Interviewer: The target is a galectin from Neoheterodontei: MVRRIKQPPVPFVHFMDTESIQVITIKGRAPHGASRFSVYLQRGADAEPHEIAFVFDARFNFGNDHNKIVTNSKKGGAWGKEEHRHLAFPFYHDQDFKIKITVDDDSFKMKVNGQTFLEYEQKLSMKSINCIRIQNDILIHEVKLM

The starting design is a 75-residue minibinder: MSPVTEAFLEAARESYLRGRAFLEAEAAREGLSEEEAARIADARRFLGEVYLSHVKYAMERFGMTREEYVEFQEQ

Predicted starting complex, target first:
């Protein structure tokens, strides 16, 4: 089943049937002055969930980070190792972008603007995950769940 | 109400009902710590706020009236 959710407010919190979700597409834009935005695949709607299969954090300027991509997972309340901090930052303020996350058997594969960007190994089973959360400095044009 | 507005609200409602069912099941587990119970209560409140924000957004952006919203909830 395909769901298209146009111009939802942020924070976007959506409970989904994880057995049916294979692809998540986010069309959006980081507005002028954006510090960071993030995408979480998590269990439940908590702001501080105990289980996160995948978080993608795009940091324009956040803490000591400038133009950094950070990915991680959280198991039993404990964060794993941050990954992908060395990737070239693909976002610009006030420019539309498209993020496509494909959920494979053992990984999350991400494209940005049609180009392969990163792959994140699944450290937790998606079977325990039931919620996507998108938050912070992002304007969402559309979320598509396939 | 337009098909676009109806589809938007249907997706929000399905998400909300799934989230409520999940959180109700979590709240019903035996042996919850005070911390766990507080997190579940916070999550329930937040889920409701997100749902209401979608409803307000539909009213503001799609021109949906309060009467149209009530009819949607009754379907």
């Amino acid at each position: 089943m395909v769901r298209r959710i146009k111009q939802p407010p942020v924070p976007f919190v959506h409970f989904m049937d994880t057995e049916s979700i294979q692809v998540i597409t986010i069309k959006g834009r980081a507005p002028h002055g954006a510090s960071r935005f993030s995408v979480y695949l998590q269990r439940g709607a908590d702001a501080e969930p105990h289980e996160i299969a995948f978080v993608f954090d795009a940091r324009f300027n956040f803490g000591n980070d400038h133009n950094k991509i950070v990915t991680n997972s959280k198991k039993g309340g404990a964060w794993g190792k941050e990954e992908h901090r060395h990737l070239a930052f693909p976002f610009y303020h006030d420019q539309d972008f498209k993020i496509k996350i494909t959920v494979d058997d053992d990984s999350f594969k991400m494209k940005v603007n049609g180009q392969t960007f990163l792959e994140y190994e699944q450290k937790l089973s998606m079977k325990s995950i039931n919620c996507i959360r998108i938050q912070n400095d992002i304007l969402i044009h559309e979320v598509k769940l396939m | 109400m337009s098909p676009v507005t109806e589809a938007f609200l249907e997706a929000a409602r399905e998400s909300y009902l799934r989230g409520r069912a999940f959180l109700e099941a979590e709240a019903a587990r035996e042996g919850l710590s005070e911390e766990e119970a507080a997190r579940i209560a916070d999550a329930r409140r937040f889920l409701g706020e997100v749902y209401l924000s979608h409803v307000k957004y539909a009213m503001e952006r799609f021109g949906m009236t309060r009467e149209e919203y009530v009819e949607f909830q009754e379907q």

Where do they meet?

Designer: Two binder helices lie across the target's strands and loops. Toward the middle of the site, the target offers nonpolar Val13 and Phe15. Its Arg3, Ile5 and Gln7 to Pro9 loop lie to one side, and its Arg43 to Asp46 loop to the other. Every structure and outcome here is computed, and none is measured.

Interviewer: What happens with p.Ser15Thr/p.Phe46Met in the binder?

Designer: The pair is predicted to be strongly deleterious. On the first helix, Ser15 rests against target His14 and hydrogen-bonds to the target's Phe15 backbone. On the second, Phe46 covers target Val13 and Ala45. The candidate cannot be placed reliably, and either the added methyl or the lost ring could be responsible.

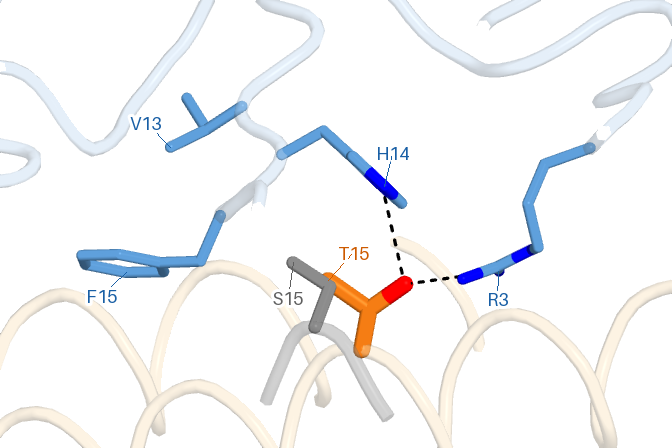
The p.Ser15Thr change, with the old side chain gray, the new one orange, and target Arg3, Val13, His14 and Phe15 blue. The close-ups each come from a single predicted structure, whose polar contacts are dashed; the discussion ignores those that don't recur across predictions.

Interviewer: And p.Glu10Tyr/p.Ala11Met?

Designer: That is predicted to be neutral. Methionine keeps alanine's contact with target Ile5 and also reaches target Arg4, while neither residue at binder position 10 engages steadily. The extra reach brings no evident gain, so the parent sequence, our best so far, stays.

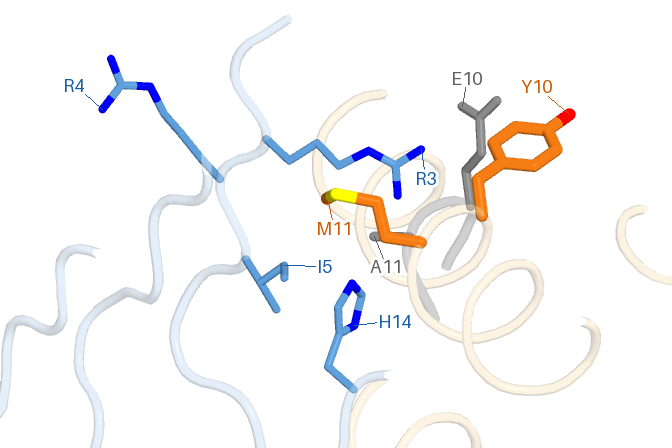
The p.Glu10Tyr/p.Ala11Met changes with target Arg3, Arg4, Ile5 and His14.

Interviewer: What about p.Phe22Lys/p.Ala43Leu?

Designer: The prediction is strongly deleterious, with no dependable binding arrangement. Binder Phe22 lies against target Phe15, Arg43 and Gly44, while binder Ala43 only grazes the nearby loop. Lysine removes a ring and brings positive charge toward an arginine, a plausible cost, though leucine may contribute.

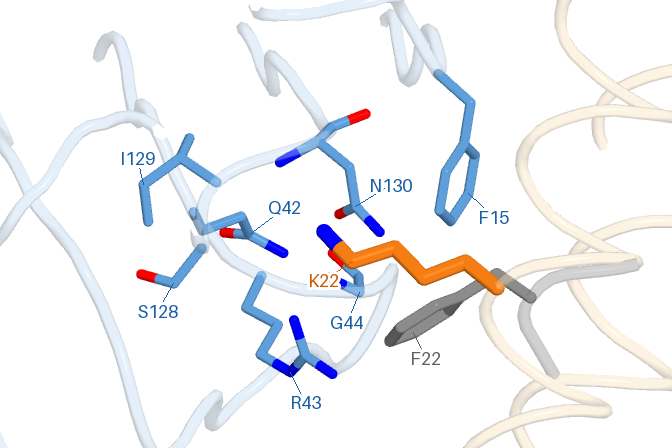
The p.Phe22Lys change, overlaid on the parent pose, with target Phe15, Arg43 and Gly44.

Interviewer: How does p.Leu47Arg/p.Ser53Arg fare?

Designer: It too is predicted to be strongly deleterious. Binder Leu47 contacts target Phe15, and binder Ser53 brushes target Pro9. Long, charged arginines probably suit these nonpolar partners poorly, but no trustworthy complex emerges to show how.

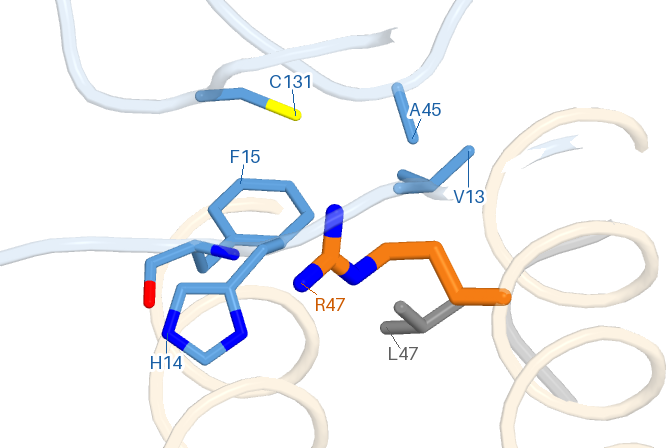
The p.Leu47Arg change, overlaid on the parent pose, with target Val13, Phe15 and Ala45.

Interviewer: And p.Ser53Ala/p.Arg61Gln?

Designer: This candidate is predicted to be beneficial and becomes the parent sequence. Ala53 settles against target Pro9, which serine only skimmed, and a methyl plausibly suits that ring better than a hydroxyl. Position 61 makes no steady contact either way. The gain comes despite binder Arg39 losing its salt bridge to target Asp46, and binder Tyr57 its packing against Pro9.

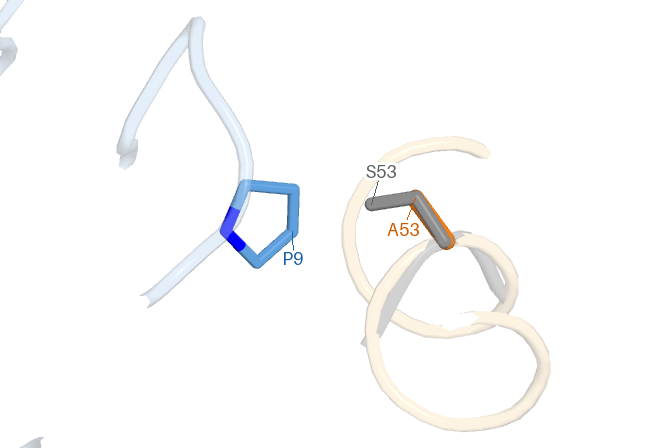
The p.Ser53Ala change beside target Pro9.

Interviewer: What does p.Ala7Glu/p.Ala43Glu do?

Designer: It is predicted to be beneficial, and both changes carry forward. Where Ala43 touched target Ala45, glutamate stretches along target Gly44 to Asp46 and hydrogen-bonds to the Ala45 backbone. That may outweigh the like charge on Asp46. Binder Glu7 only grazes target Arg3 and Arg4, but binder Phe8 and Arg18 gain contacts with target Ile5 and Asp17, respectively, so neither change earns sole credit.

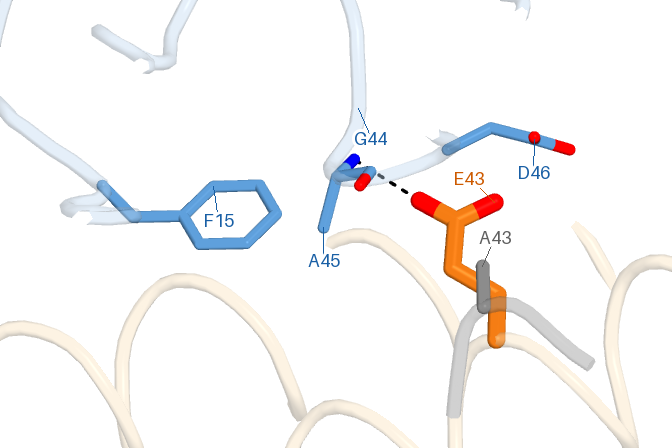
The p.Ala43Glu change with target Phe15, Gly44, Ala45 and Asp46.

Interviewer: How about p.Glu10Gln/p.Gly19Tyr?

Designer: A strongly deleterious effect is predicted, and the binder's placement becomes uncertain. In the parent sequence, Glu10 lightly touches target Arg3, and Gly19 target Phe15. Glycine may leave room for that target ring, which a tyrosine would crowd.

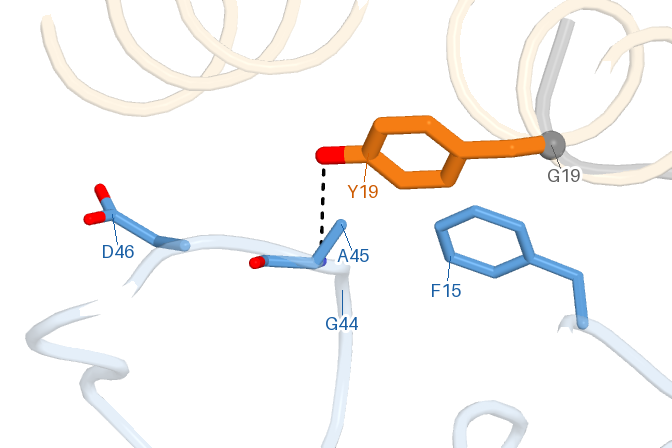
The p.Gly19Tyr change with target Phe15 and Gly44 to Asp46.

Interviewer: And p.Val50Ile/p.Tyr57Ser?

Designer: Together they are predicted to be beneficial, giving a new parent sequence. Ile50 keeps the contact with target Val13 using a slightly larger side chain. Ser57 gives up tyrosine's packing against target Gln7 and Pro9 but still hydrogen-bonds to the Gln7 backbone. Binder Gln61 now bonds to the backbone of target Lys6 and Gln7, perhaps because removing the ring lets it approach.

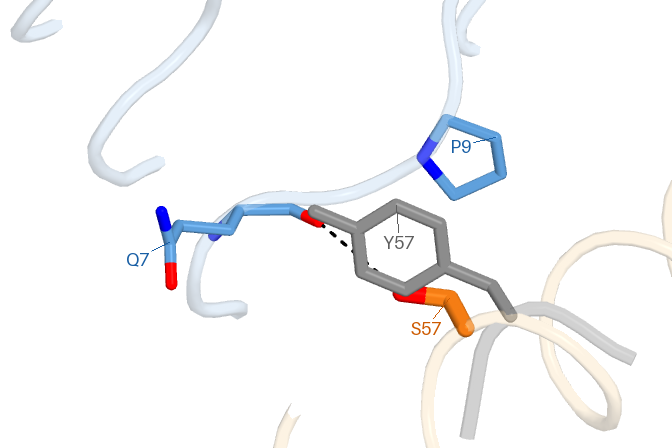
The p.Tyr57Ser change with target Gln7 and Pro9.

Interviewer: What follows from p.Glu26Tyr/p.Arg39Ala?

Designer: That pair is predicted to be strongly deleterious. In the current parent sequence, Glu26 forms a salt bridge with target Arg43, and Arg39 again forms one with target Asp46. Neither replacement holds a contact, the binder shifts, and its Glu43 and Ser57 lose hydrogen bonds to the target backbone. The charge pairs may jointly help position the helices.

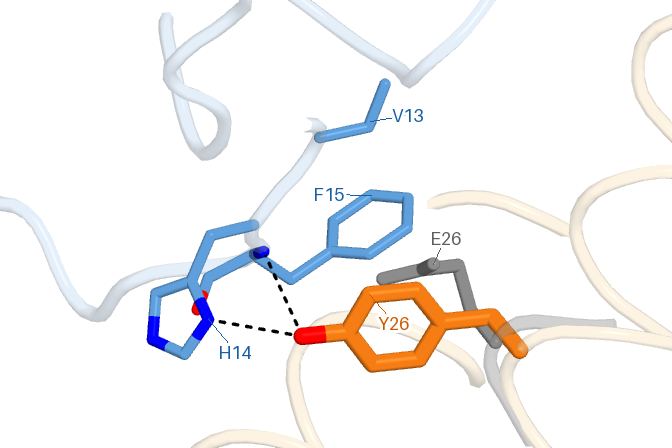
The p.Glu26Tyr change, with the parent binder overlaid on the candidate's pose, and target Val13, His14 and Phe15.

Interviewer: And p.Ser15Phe/p.Ser57Tyr?

Designer: The outcome is predicted to be strongly deleterious, with no convincing placement. Both serines bond to the target backbone. Tyrosine at 57 was accommodated earlier, so I suspect the bulky ring at binder position 15, which cannot hydrogen-bond as serine does.

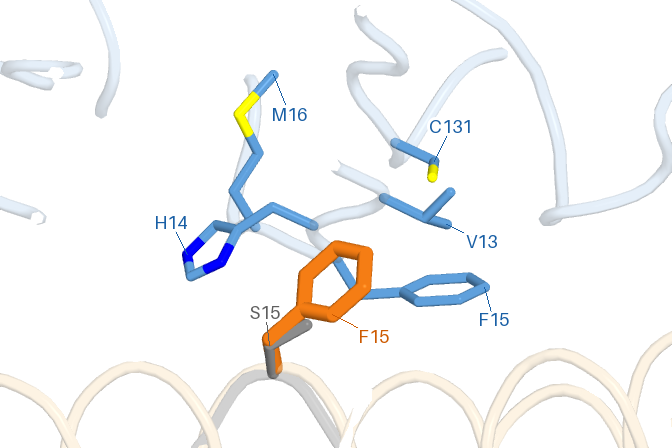
The binder's p.Ser15Phe change, overlaid on the parent pose, with target Val13 to Met16.

Interviewer: What about p.Ser15Asn/p.Phe22Tyr?

Designer: This is also predicted to be strongly deleterious. Asn15 keeps serine's contacts and adds a bond to the target's Val13 backbone, while Tyr22 keeps the ring's packing and bonds to target Arg43. Elsewhere, however, binder Arg18 nears the like charge of target Arg3, and binder Phe8, Ser57 and Gln61 lose contacts with target Ile5, Gln7 and Lys6, respectively. New hydrogen bonds apparently need not repay losses farther away.

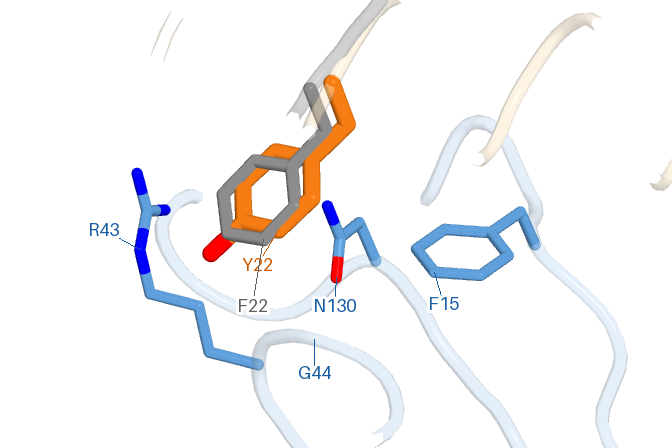
The p.Phe22Tyr change with target Phe15, Arg43, Gly44 and Asn130.

Interviewer: How does p.Ser15Glu/p.Ser57Tyr compare?

Designer: It is predicted to be neutral, so the parent sequence stands. The binder moves, with Glu15 now touching target Phe12 and hydrogen-bonding to target His14, and Tyr57 holding no steady contact. Binder Glu14 loses its salt bridge to target Arg3, while binder Phe8 trades target Ile5 for Pro9. Serine at 15 thus seems replaceable here, in a different arrangement.

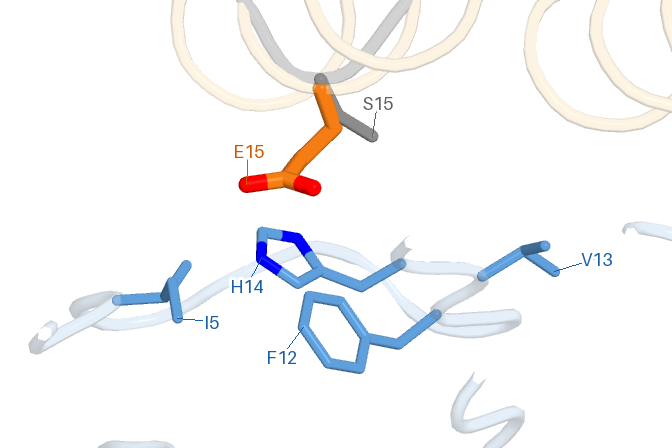
The p.Ser15Glu change, with the parent binder overlaid on the candidate's pose, and target Ile5, Phe12, Val13 and His14.

Interviewer: And p.Glu26Leu/p.Glu43Leu?

Designer: Neutral is again the prediction, and neither change is kept. Leu26 gives up the salt bridge to target Arg43, and Leu43 merely brushes target Ala45 and Asp46, whose backbone the glutamate bonded. The contacts don't explain why this costs so little, but neither glutamate appears essential.

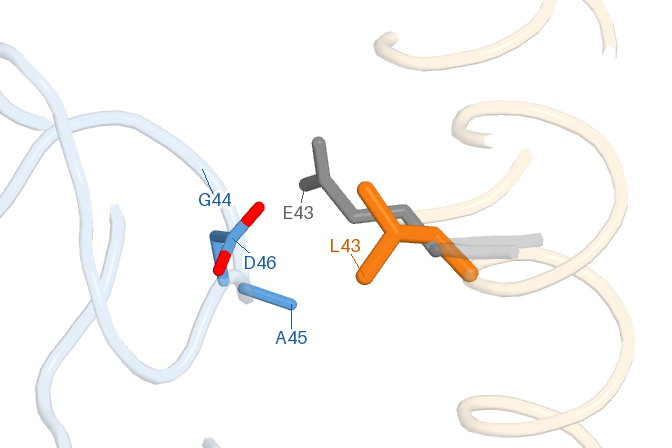
The p.Glu43Leu change with target Gly44, Ala45 and Asp46.

Interviewer: What comes of p.Phe8Trp/p.Phe46Met?

Designer: The combination is predicted to be strongly deleterious. Trp8 reaches beyond target Ile5 to Lys6, Pro8 and Pro9, bonding to the Lys6 backbone, while binder Gln61 loses its own bond there and binder Ser57 loses its bond to target Gln7. Met46 leaves target Val13 for Ala45 and Asp46. Both candidates carrying Met46 fare badly, suggesting the ring matters, although neither isolates it.

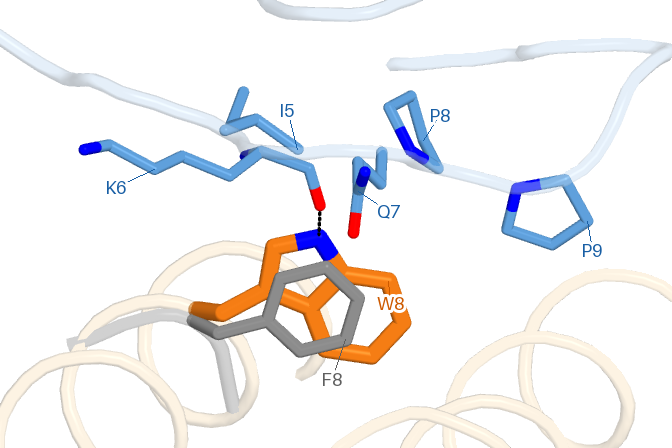
The p.Phe8Trp change with target Ile5 to Pro9.

Interviewer: And p.Glu14Asp/p.Gly19Thr?

Designer: These are predicted to be strongly deleterious, leaving no reliable complex. Aspartate may be too short to keep glutamate's salt bridge to target Arg3, and branched threonine may crowd target Phe15 where glycine just fits.

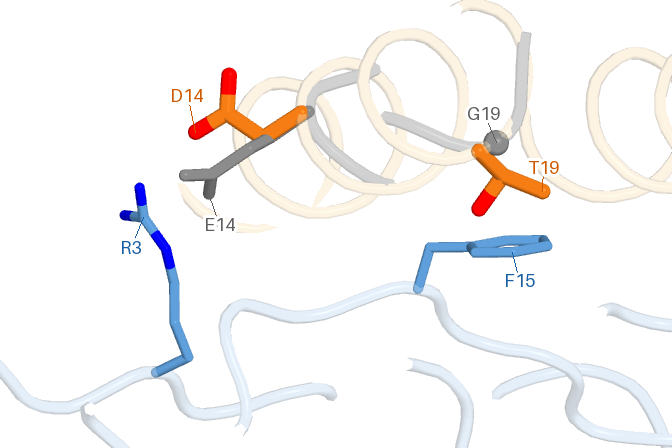
The p.Glu14Asp/p.Gly19Thr changes, overlaid on the parent pose, with target Arg3 and Phe15.

Interviewer: How about p.Glu26Phe/p.Ile50Leu?

Designer: The predicted effect is strongly deleterious. Phe26 loses the bridge to target Arg43, Leu50 still meets target Val13, and binder Ser57 and Gln61 lose bonds to target Gln7 and Lys6, respectively. Since losing that bridge was tolerated earlier, the cause may be the ring at 26 or the altered branching at 50.

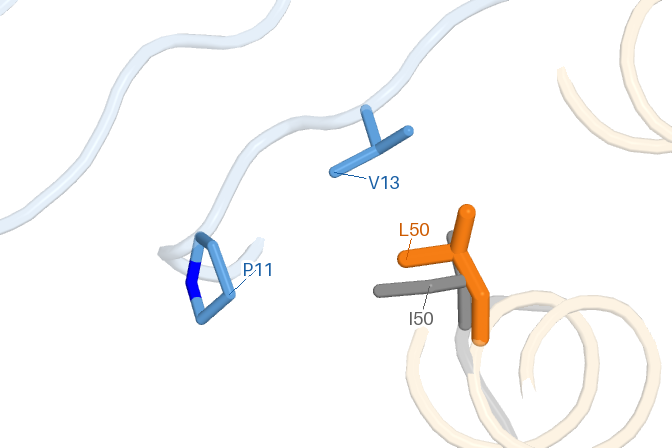
The p.Ile50Leu change with target Pro11 and Val13.

Interviewer: And p.Ser15Asp/p.Phe22Asp?

Designer: This candidate is predicted to be strongly deleterious, and its position on the target is unresolved. Aspartate lacks serine's hydroxyl for bonding to the target backbone, and at 22 it removes the ring covering target Phe15. Any attraction to target Arg43 seems insufficient to compensate.

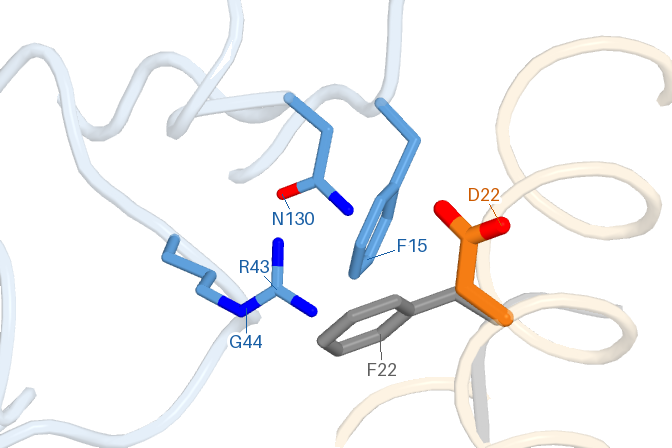
The p.Phe22Asp change, overlaid on the parent pose, with target Phe15, Arg43, Gly44 and Asn130.

Interviewer: Which design is best overall?

Designer: The one carrying p.Ala7Glu/p.Ala43Glu/p.Val50Ile/p.Ser53Ala/p.Tyr57Ser/p.Arg61Gln, which is predicted to be far better than the start and has a confidently modelled interface.

Its sequence is: MSPVTEEFLEAARESYLRGRAFLEAEAAREGLSEEEAARIADERRFLGEIYLAHVKSAMEQFGMTREEYVEFQEQ

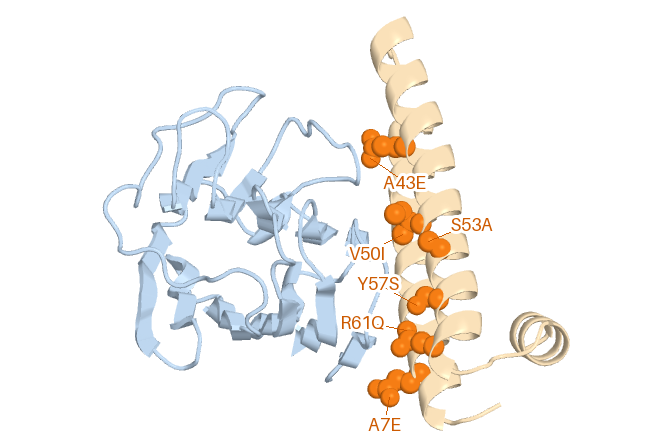
The whole final complex, with the target pale blue, the binder pale orange and side chains that differ from the start as orange spheres.

Interviewer: What does this target want from a binder?

Designer: The predictions favor a nonpolar center, with binder Phe22 and Leu47 against target Phe15, Gly19 leaving room beside them, and binder Phe46 and Ile50 against target Val13. Binder Phe8 and Ala11 cover target Ile5, while binder Ala53 and His54 meet target Pro9.

Around that packing, they favor polar side chains that bond to the target backbone, namely Ser15, Ser57 and Gln61. Binder Glu14, Glu26 and Arg39 pair with target Arg3, Arg43 and Asp46, respectively, though Glu26 and Glu43 can become leucines together at little predicted cost.

They disfavor charge at binder positions 22 and 47, added bulk at 19, methionine at 46, aromatic rings at 26 and most replacements tried at 15. Because the changes come in pairs, these single-position preferences remain inferences. Extra local contacts are not enough, since every placed candidate that loses the Gln61 bond to target Lys6 in the cases described is predicted to be much worse.